Interviewer: The target is a stress-response A/B barrel domain-containing protein from Bacillota: MIRHVVMWKFRPGTEAEQNRFFEGLRGLQGVIPQLLRCEVAVNVGKGNYDAVLVSDFASLQDLETYKNDPRHKAVSALCKSIREDRVAVDYEF

The starting design is an 85-residue minibinder: MSDDDDSSNLRRLFEILNEAAEAARKAGGPEDFEEEFKEEVRRSGLPLSEELMATAAAMLEAFAKALRRRDDDDDDDDDDDDDDG

This is the structural model for those sequences.
């Protein structure tokens, strides 16, 4: 099993776009078969990162298939338009 | 609606991470970050299942990776990838 963890910092004033991005990510579950679990949490307090994604895949190959899915790429493009920073870790679990 | 909702636990863990990161930044280094995070997790009363512990470790690693980026002071811009989620 592979867990894909991502954290972002977003431009101030993009909350509506952020929510569309989070809804977009959550909407991929049940649509892209490789995405086994998708959880997004938002930091409402003081801190460095504004949101975190935790997502699960059966393998690195399945993660790559998910990354290349056009539905995922459309959601990712929205994030690129609003994010200022991104960090990710993939680990076997 | 239960207290064991994974989304609620993830949110609480993420808040603790951000608090520990702020404390470590004030203390001047990433080495204090892990200890601050562990202490805040213990103080929070958050149930520490194996799954939650693994998620915490991944968040720590992601944050440590970001700090190494800043310490290296290189123009390491790997955000041209297709993977934002």
């Amino acid at each position: 099993m592979i867990r894909h963890v991502v954290m972002w910092k977003f431009r101030p004033g993009t909350e509506a776009e952020q929510n569309r991005f989070f809804e977009g990510l959550r909407g991929l579950q049940g649509v892209i078969p490789q995405l086994l679990r998708c959880e997004v949490a938002v930091n409402v307090g003081k801190g460095n990162y504004d949101a975190v994604l935790v997502s699960d895949f059966a393998s690195l190959q399945d993660l790559e298939t998910y990354k290349n899915d056009p539905r995922h790429k459309a959601v990712s493009a929205l994030c690129k338009s609003i994010r200022e920073d991104r960090v990710a870790v993939d680990y076997e679990f | 609606m239960s207290d064991d909702d994974d989304s609620s636990n993830l949110r609480r863990l993420f808040e603790i991470l951000n608090e520990a990161a702020e404390a470590a930044r004030k203390a001047g280094g990433p080495e204090d970050f892990e200890e601050e995070f562990k202490e805040e997790v213990r103080r929070s009363g958050l149930p520490l299942s194996e799954e939650l512990m693994a998620t915490a470790a991944a968040m720590l690693e992601a944050f440590a990776k970001a700090l190494r980026r800043r310490d290296d002071d290189d123009d390491d811009d790997d955000d041209d990838d297709d993977d934002d989620g």

Where do they meet?

Designer: The binder's first and third helices lie against the target's strands, covering Val5, Met7, Val52, Val87 and Val89, with Arg3, Arg37 and Glu39 alongside. Its acidic tail reaches toward the target's Trp8, Ser76 and Arg86. All structures and binding effects here are computational predictions, not measurements.

Interviewer: Take the mutation A62M, in the binder's third helix. Ala62 rests on the target's Val87 and Val89.

Designer: It is predicted to be harmful, and no reliable bound arrangement emerges. Methionine suits a hydrophobic surface but probably needs more room than this spot offers. The starting design remains our baseline.

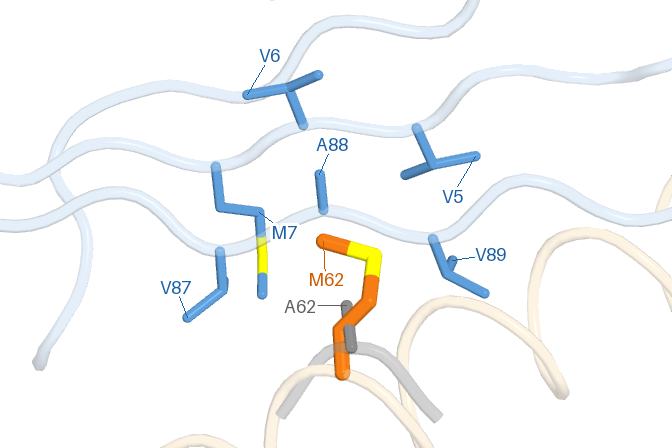
A62M near the target's Val87 and Val89, with the old side chain gray, the new one orange and target residues blue. The close-ups each come from a single predicted structure, whose polar contacts are dashed; some don't hold up in repeat predictions, and the text doesn't count them.

Interviewer: What about D6R+E51D+G85S? Asp6 lies near the target's like-charged Glu39, Glu51 pairs with its Arg3 and Arg37, and the tail's Gly85 hydrogen-bonds to its Tyr66.

Designer: Predicted affinity rises, making this variant the baseline. Arg6 forms a salt bridge with Glu39, despite lying near Arg37. Asp51 keeps both salt bridges, while Ser85 touches the target's Phe21 and hydrogen-bonds to its His4 and His72. Turning repulsion into attraction plausibly contributes, but this variant cannot separate the three mutations.

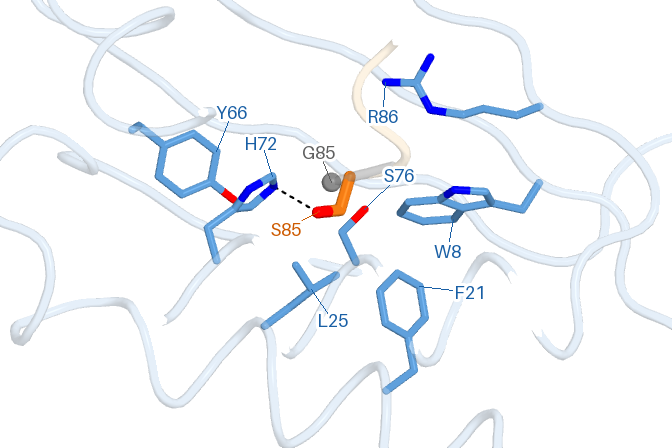
G85S near the target's Phe21, Tyr66 and His72.

Interviewer: And S7N+L10H+S85Y? Ser7 grazes the target's Glu39, Leu10 lies against its Glu39, Ala41, Val52 and Val54, and Ser85 bonds to its His4 and His72.

Designer: This is expected to hurt, so the baseline stands. Asn7 still only grazes Glu39, and Tyr85 reaches further target residues, including Trp8 and Leu25. His10 hydrogen-bonds to Glu39 but leaves Ala41 and Val52, and Arg6 loses its salt bridge. Those losses may outweigh the gains, though no single mutation can be blamed.

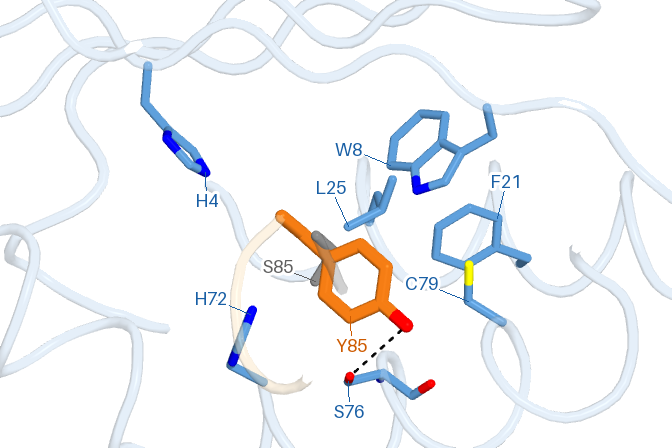
S85Y among the target's Trp8, Phe21, Leu25 and His72.

Interviewer: How about A58G+E61K+S85A? Ala58 touches the target's Val5 and Tyr91, Glu61 its Val89, and Ser85 its Phe21 and His72.

Designer: The set is predicted to be harmless, without displacing the baseline. Gly58 makes only faint contact, Lys61 still leans on Val89, and Ala85 keeps the backbone hydrogen bonds while touching the target's Leu25. Neither the charge at 61 nor the hydroxyl at 85 looks essential, unless effects cancel.

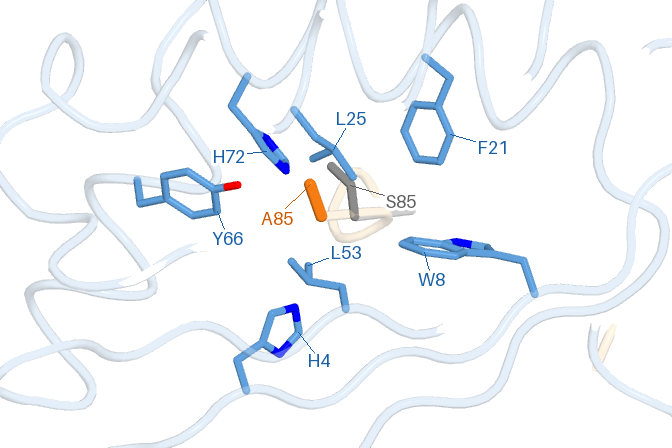
S85A near the target's His4, Leu25 and His72.

Interviewer: In the tail, Asp84 pairs with the target's Arg83 and hydrogen-bonds to its Trp8, Ser76 and Arg86. What does D84S do?

Designer: The predicted effect is neutral, and we keep Asp84. Ser84 bonds to the target's His72 instead, while the binder's Asp83 settles against Arg86. The tail seems able to rearrange and compensate.

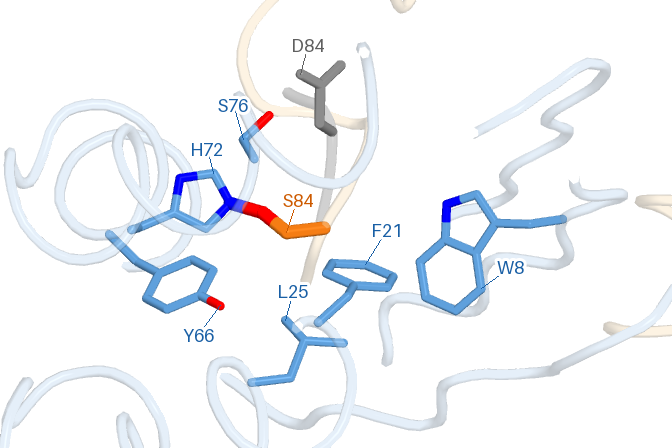
D84S near the target's His72 and Ser76, with the old binder laid onto the new pose.

Interviewer: In the first helix, Leu17 just brushes the target's Met7. What of L17F?

Designer: Predicted affinity holds steady, so Leu17 stays. The ring lies against the target's Met7 and Tyr49, but the binder's Ala62, Phe63 and Lys65 each lose a contact. The gain may be offset along the third helix.

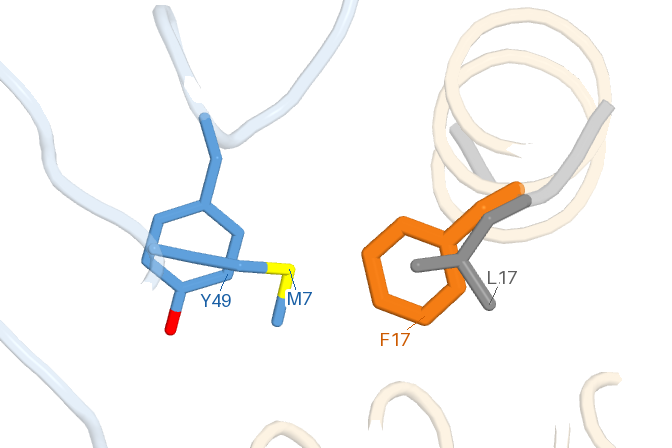
L17F beside the target's Met7 and Tyr49.

Interviewer: Consider D51R+A62K+L67M. Asp51 pairs with the target's Arg3 and Arg37, Ala62 meets its Val87 and Val89, and Leu67 has no consistent partner.

Designer: The predicted effect is strongly negative, with no dependable pose, and we discard the variant. Arg51 would face two positive charges, and Lys62 would push a long, charged chain against valines. Either could be responsible, and Met67's part is unknown.

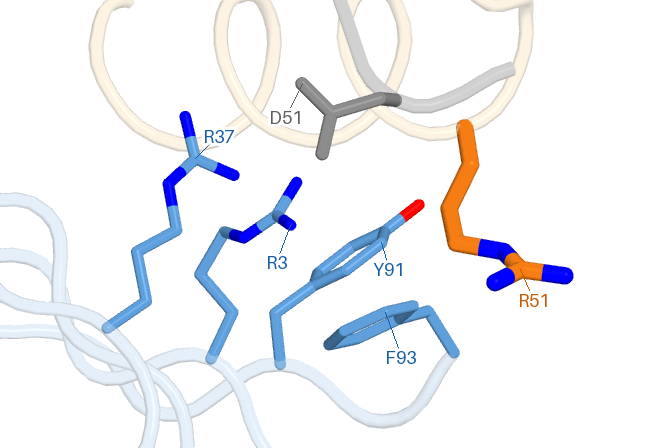
D51R near the target's Arg3 and Arg37, with the variant laid onto the earlier design's pose.

Interviewer: And A62D alone, replacing the alanine against those two valines?

Designer: It is expected to hurt badly, again leaving the placement uncertain. Burying a carboxylate against hydrocarbon is costly. Taken with methionine and lysine, this suggests that position 62 needs something both small and nonpolar. Alanine stays.

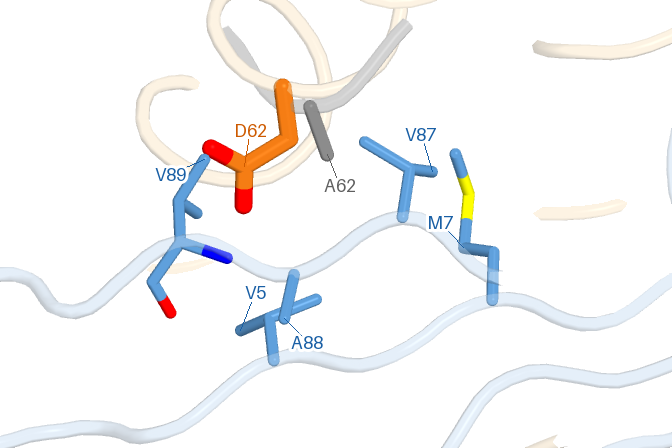
A62D near the target's Val87 and Val89, with the variant laid onto the earlier design's pose.

Interviewer: What if D84I replaces the aspartate that pairs with the target's Arg83?

Designer: That is predicted to be harmless, and the baseline is unchanged. Ile84 moves against the target's His4, Leu63, Tyr66 and Lys67, while the binder's Asp83 pairs with Arg83 and Arg86. A neighboring acid apparently takes over the job.

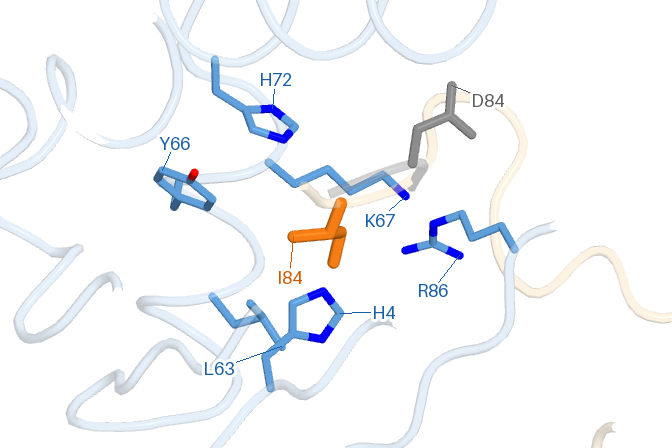
D84I near the target's His4, Leu63, Tyr66 and Lys67, with the old binder laid onto the new pose.

Interviewer: And D84E, lengthening that same acid beside the target's Ser76, Cys79 and Arg83?

Designer: No real change is predicted, so Asp84 remains. Glu84 keeps the Arg83 salt bridge and still touches Ser76 and Cys79. With serine, isoleucine and glutamate all tolerated, this position seems undemanding.

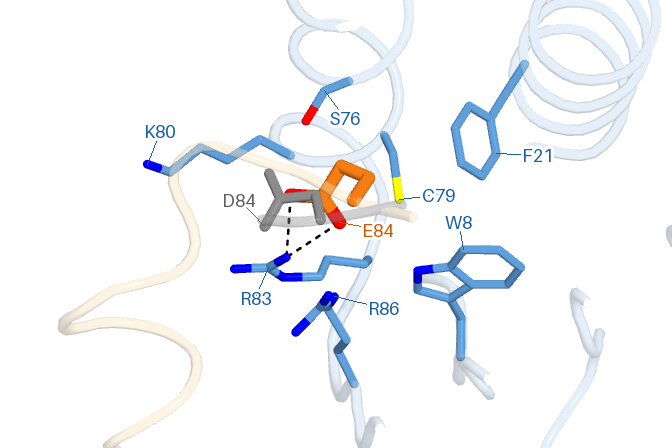
D84E near the target's Ser76, Cys79 and Arg83.

Interviewer: Ser7 hardly reaches the target's Glu39. What happens with S7I?

Designer: It is predicted to be helpful and joins the baseline. Ile7 nestles against Glu39, and the binder's Ala62 gains contact with the target's Met7, though Phe63 loses the target's Asn48. Even a charged residue has a hydrocarbon stem, which isoleucine probably covers better than serine.

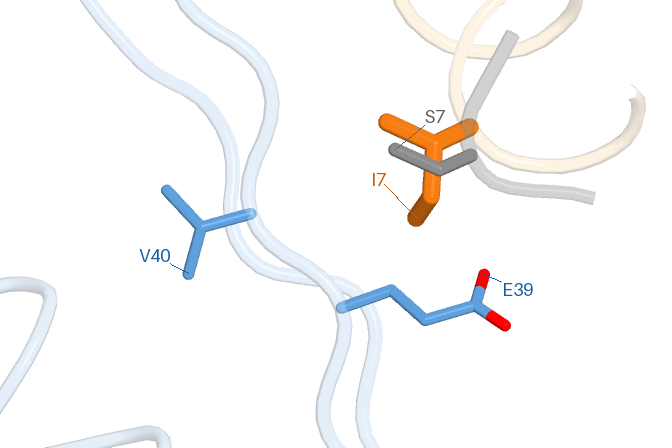
S7I beside the target's Glu39 and Val40.

Interviewer: R6D restores the original residue where Arg6 pairs with the target's Glu39 and sits near its Arg37. How does it fare?

Designer: Predicted affinity falls sharply, so Arg6 stays. Asp6 pairs with Arg37 but confronts Glu39, and the binder's third helix loses contacts with the target's Met7 and Tyr91. This isolates position 6, suggesting that complementing Glu39 matters more here than complementing Arg37.

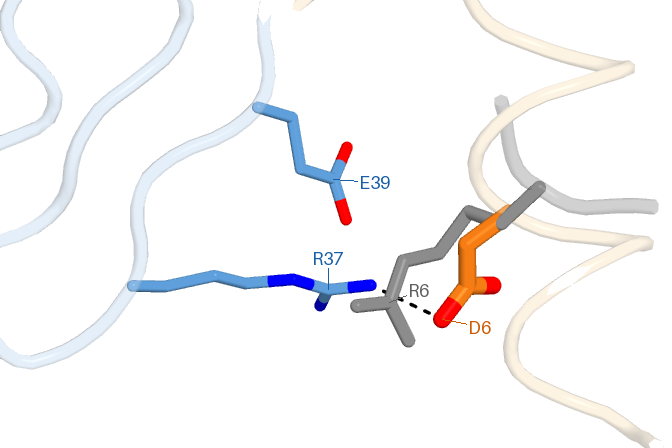
R6D near the target's Arg37 and Glu39.

Interviewer: What about D78E, where the tail's Asp78 makes glancing contact with the target's Arg86?

Designer: The predicted effect is negligible, and it is not adopted. Glu78 finds no lasting partner. A few contacts shift elsewhere, but this position probably contributes little.

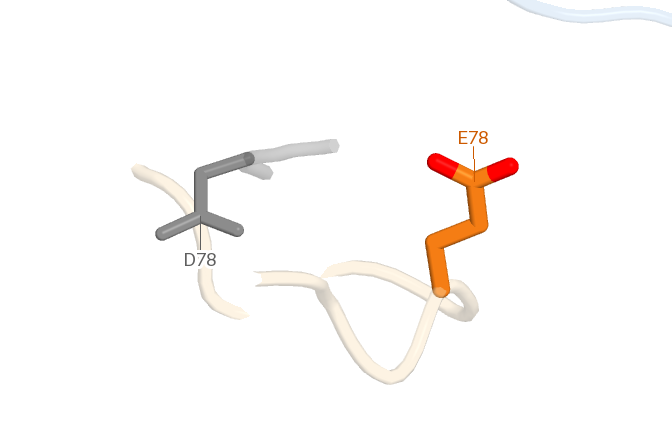
D78E, with the old binder laid onto the new pose and no target residue close enough to draw.

Interviewer: Phe14 spans the target's Met7, Asn43, Tyr49, Asp50, Ala51 and Val52. What does F14L do?

Designer: It is expected to help, and the baseline takes it on. Leu14 keeps only Asn43, Ala51 and Val52, but the binder's Leu17 now lies against Met7 and Tyr49, and Ile7 reaches the target's Ala41. The third helix gives up some contacts. A smaller side chain may let the first helix seat better, so one residue's reach is a poor guide to the whole fit.

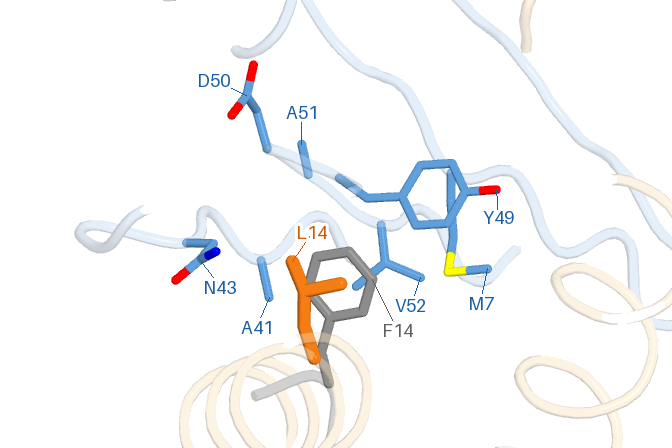
F14L near the target's Asn43, Ala51 and Val52.

Interviewer: Take L17D+A58E+D83A. Leu17 covers the target's Met7 and Tyr49, Ala58 its Val5 and Tyr91, and Asp83 touches its Lys67 and Arg86.

Designer: The combination is predicted to be very harmful and yields no trustworthy pose, so the baseline holds. Two acids would land on largely hydrophobic surfaces while the tail loses one. Burying charge is a likely cause, but the individual effects are unresolved.

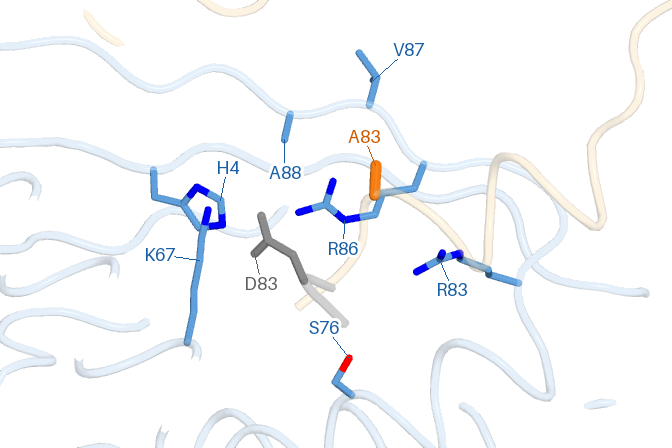
D83A near the target's Lys67 and Arg86, with the variant laid onto the earlier design's pose.

Interviewer: Arg11 leans on the target's Val42. How about R11Q?

Designer: Predicted affinity is about the same, and Arg11 stays. Gln11 hydrogen-bonds to the backbone of Val42, apparently an even trade that does not require a positive charge.

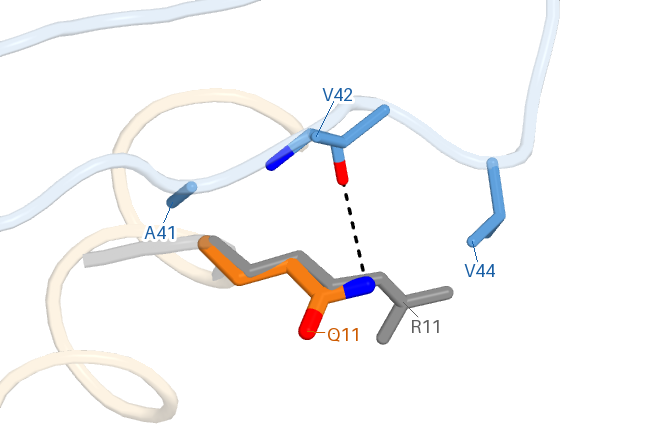
R11Q beside the target's Val42.

Interviewer: And M59W, where Met59 lies against the target's Met7 and Val52?

Designer: It is expected to hurt severely, with no convincing bound arrangement. Flexible methionine can adapt to the space between helix and sheet, whereas tryptophan's rigid rings probably cannot. We keep Met59.

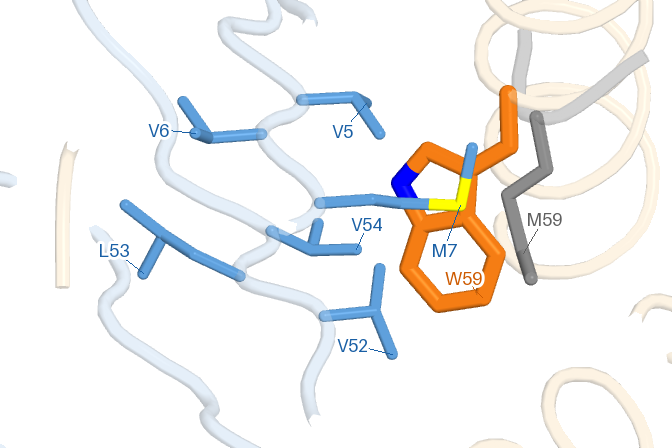
M59W near the target's Met7 and Val52, with the variant laid onto the earlier design's pose.

Interviewer: Phe63 rests against the target's Tyr49. What about F63N?

Designer: It is predicted to be harmless, though we retain Phe63. Asn63 only skims the target's Met7, Asn48 and Tyr49, so the aromatic contact appears dispensable.

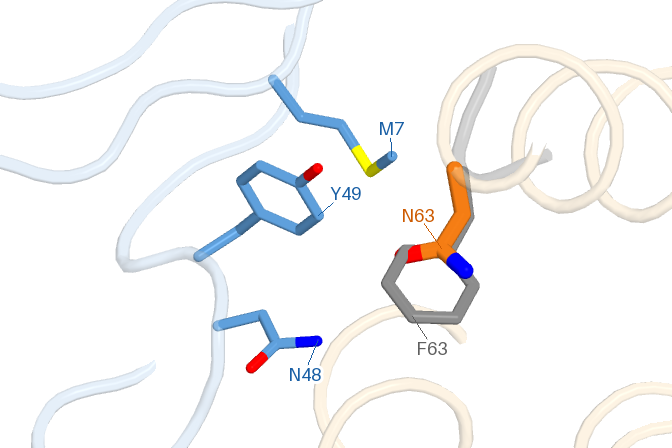
F63N near the target's Met7, Asn48 and Tyr49.

Interviewer: Consider L10F+L17F+A21V. Leu10 touches the target's Glu39, Ala41, Val52 and Val54, Leu17 its Met7 and Tyr49, and Ala21 just reaches its Asn48.

Designer: Predicted affinity falls steeply, no reliable pose emerges, and the variant is dropped. Three enlargements along one helix may overcrowd the interface. L17F alone is neutral, but on the earlier baseline with Phe14, so it cannot be cleared here.

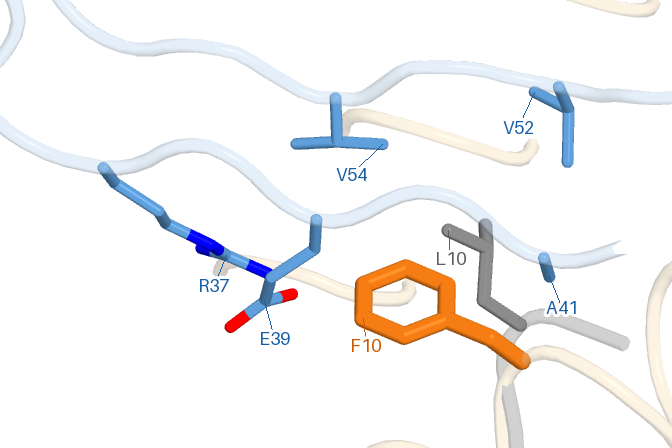
L10F near the target's Ala41, Val52 and Val54, with the variant laid onto the earlier design's pose.

Interviewer: Which design comes out best overall?

Designer: The one carrying D6R+S7I+F14L+E51D+G85S. Its modelled interface is confident, and it is predicted to bind far better than the start: MSDDDRISNLRRLLEILNEAAEAARKAGGPEDFEEEFKEEVRRSGLPLSEDLMATAAAMLEAFAKALRRRDDDDDDDDDDDDDDS

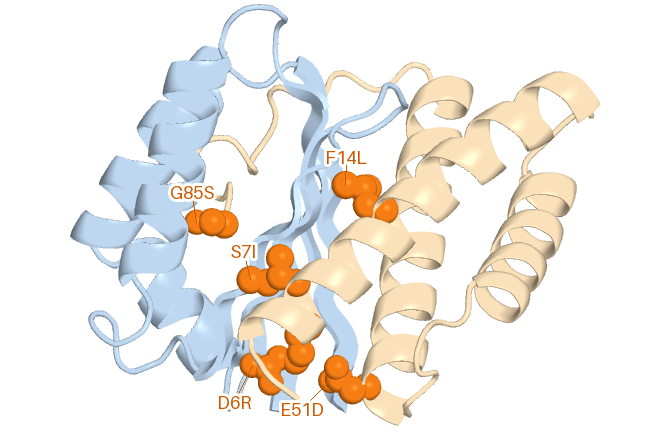
The whole final complex, with the target pale blue, the binder pale orange and side chains that differ from the start as orange spheres.

Interviewer: So what does this target want from a binder?

Designer: The predictions favor a close hydrophobic fit across its strands, flanked by matching charges. On the binder's first helix, that means arginine at 6 and isoleucine at 7 against the target's Glu39, and leucine rather than phenylalanine at 14. Leucines at 10 and 17 complete that surface, though their support is less direct.

On the third helix, they favor alanine at 62 against the target's Val87 and Val89, and methionine at 59 against its Met7 and Val52. A small residue at 58 and an acid at 51, facing the target's Arg3 and Arg37, also fit, although those positions change only in combinations. Binder positions 11, 63, 78 and 84 look tolerant.

They argue against an acid at 6, extra bulk at 59 or 62, and charge buried on the hydrophobic sheet.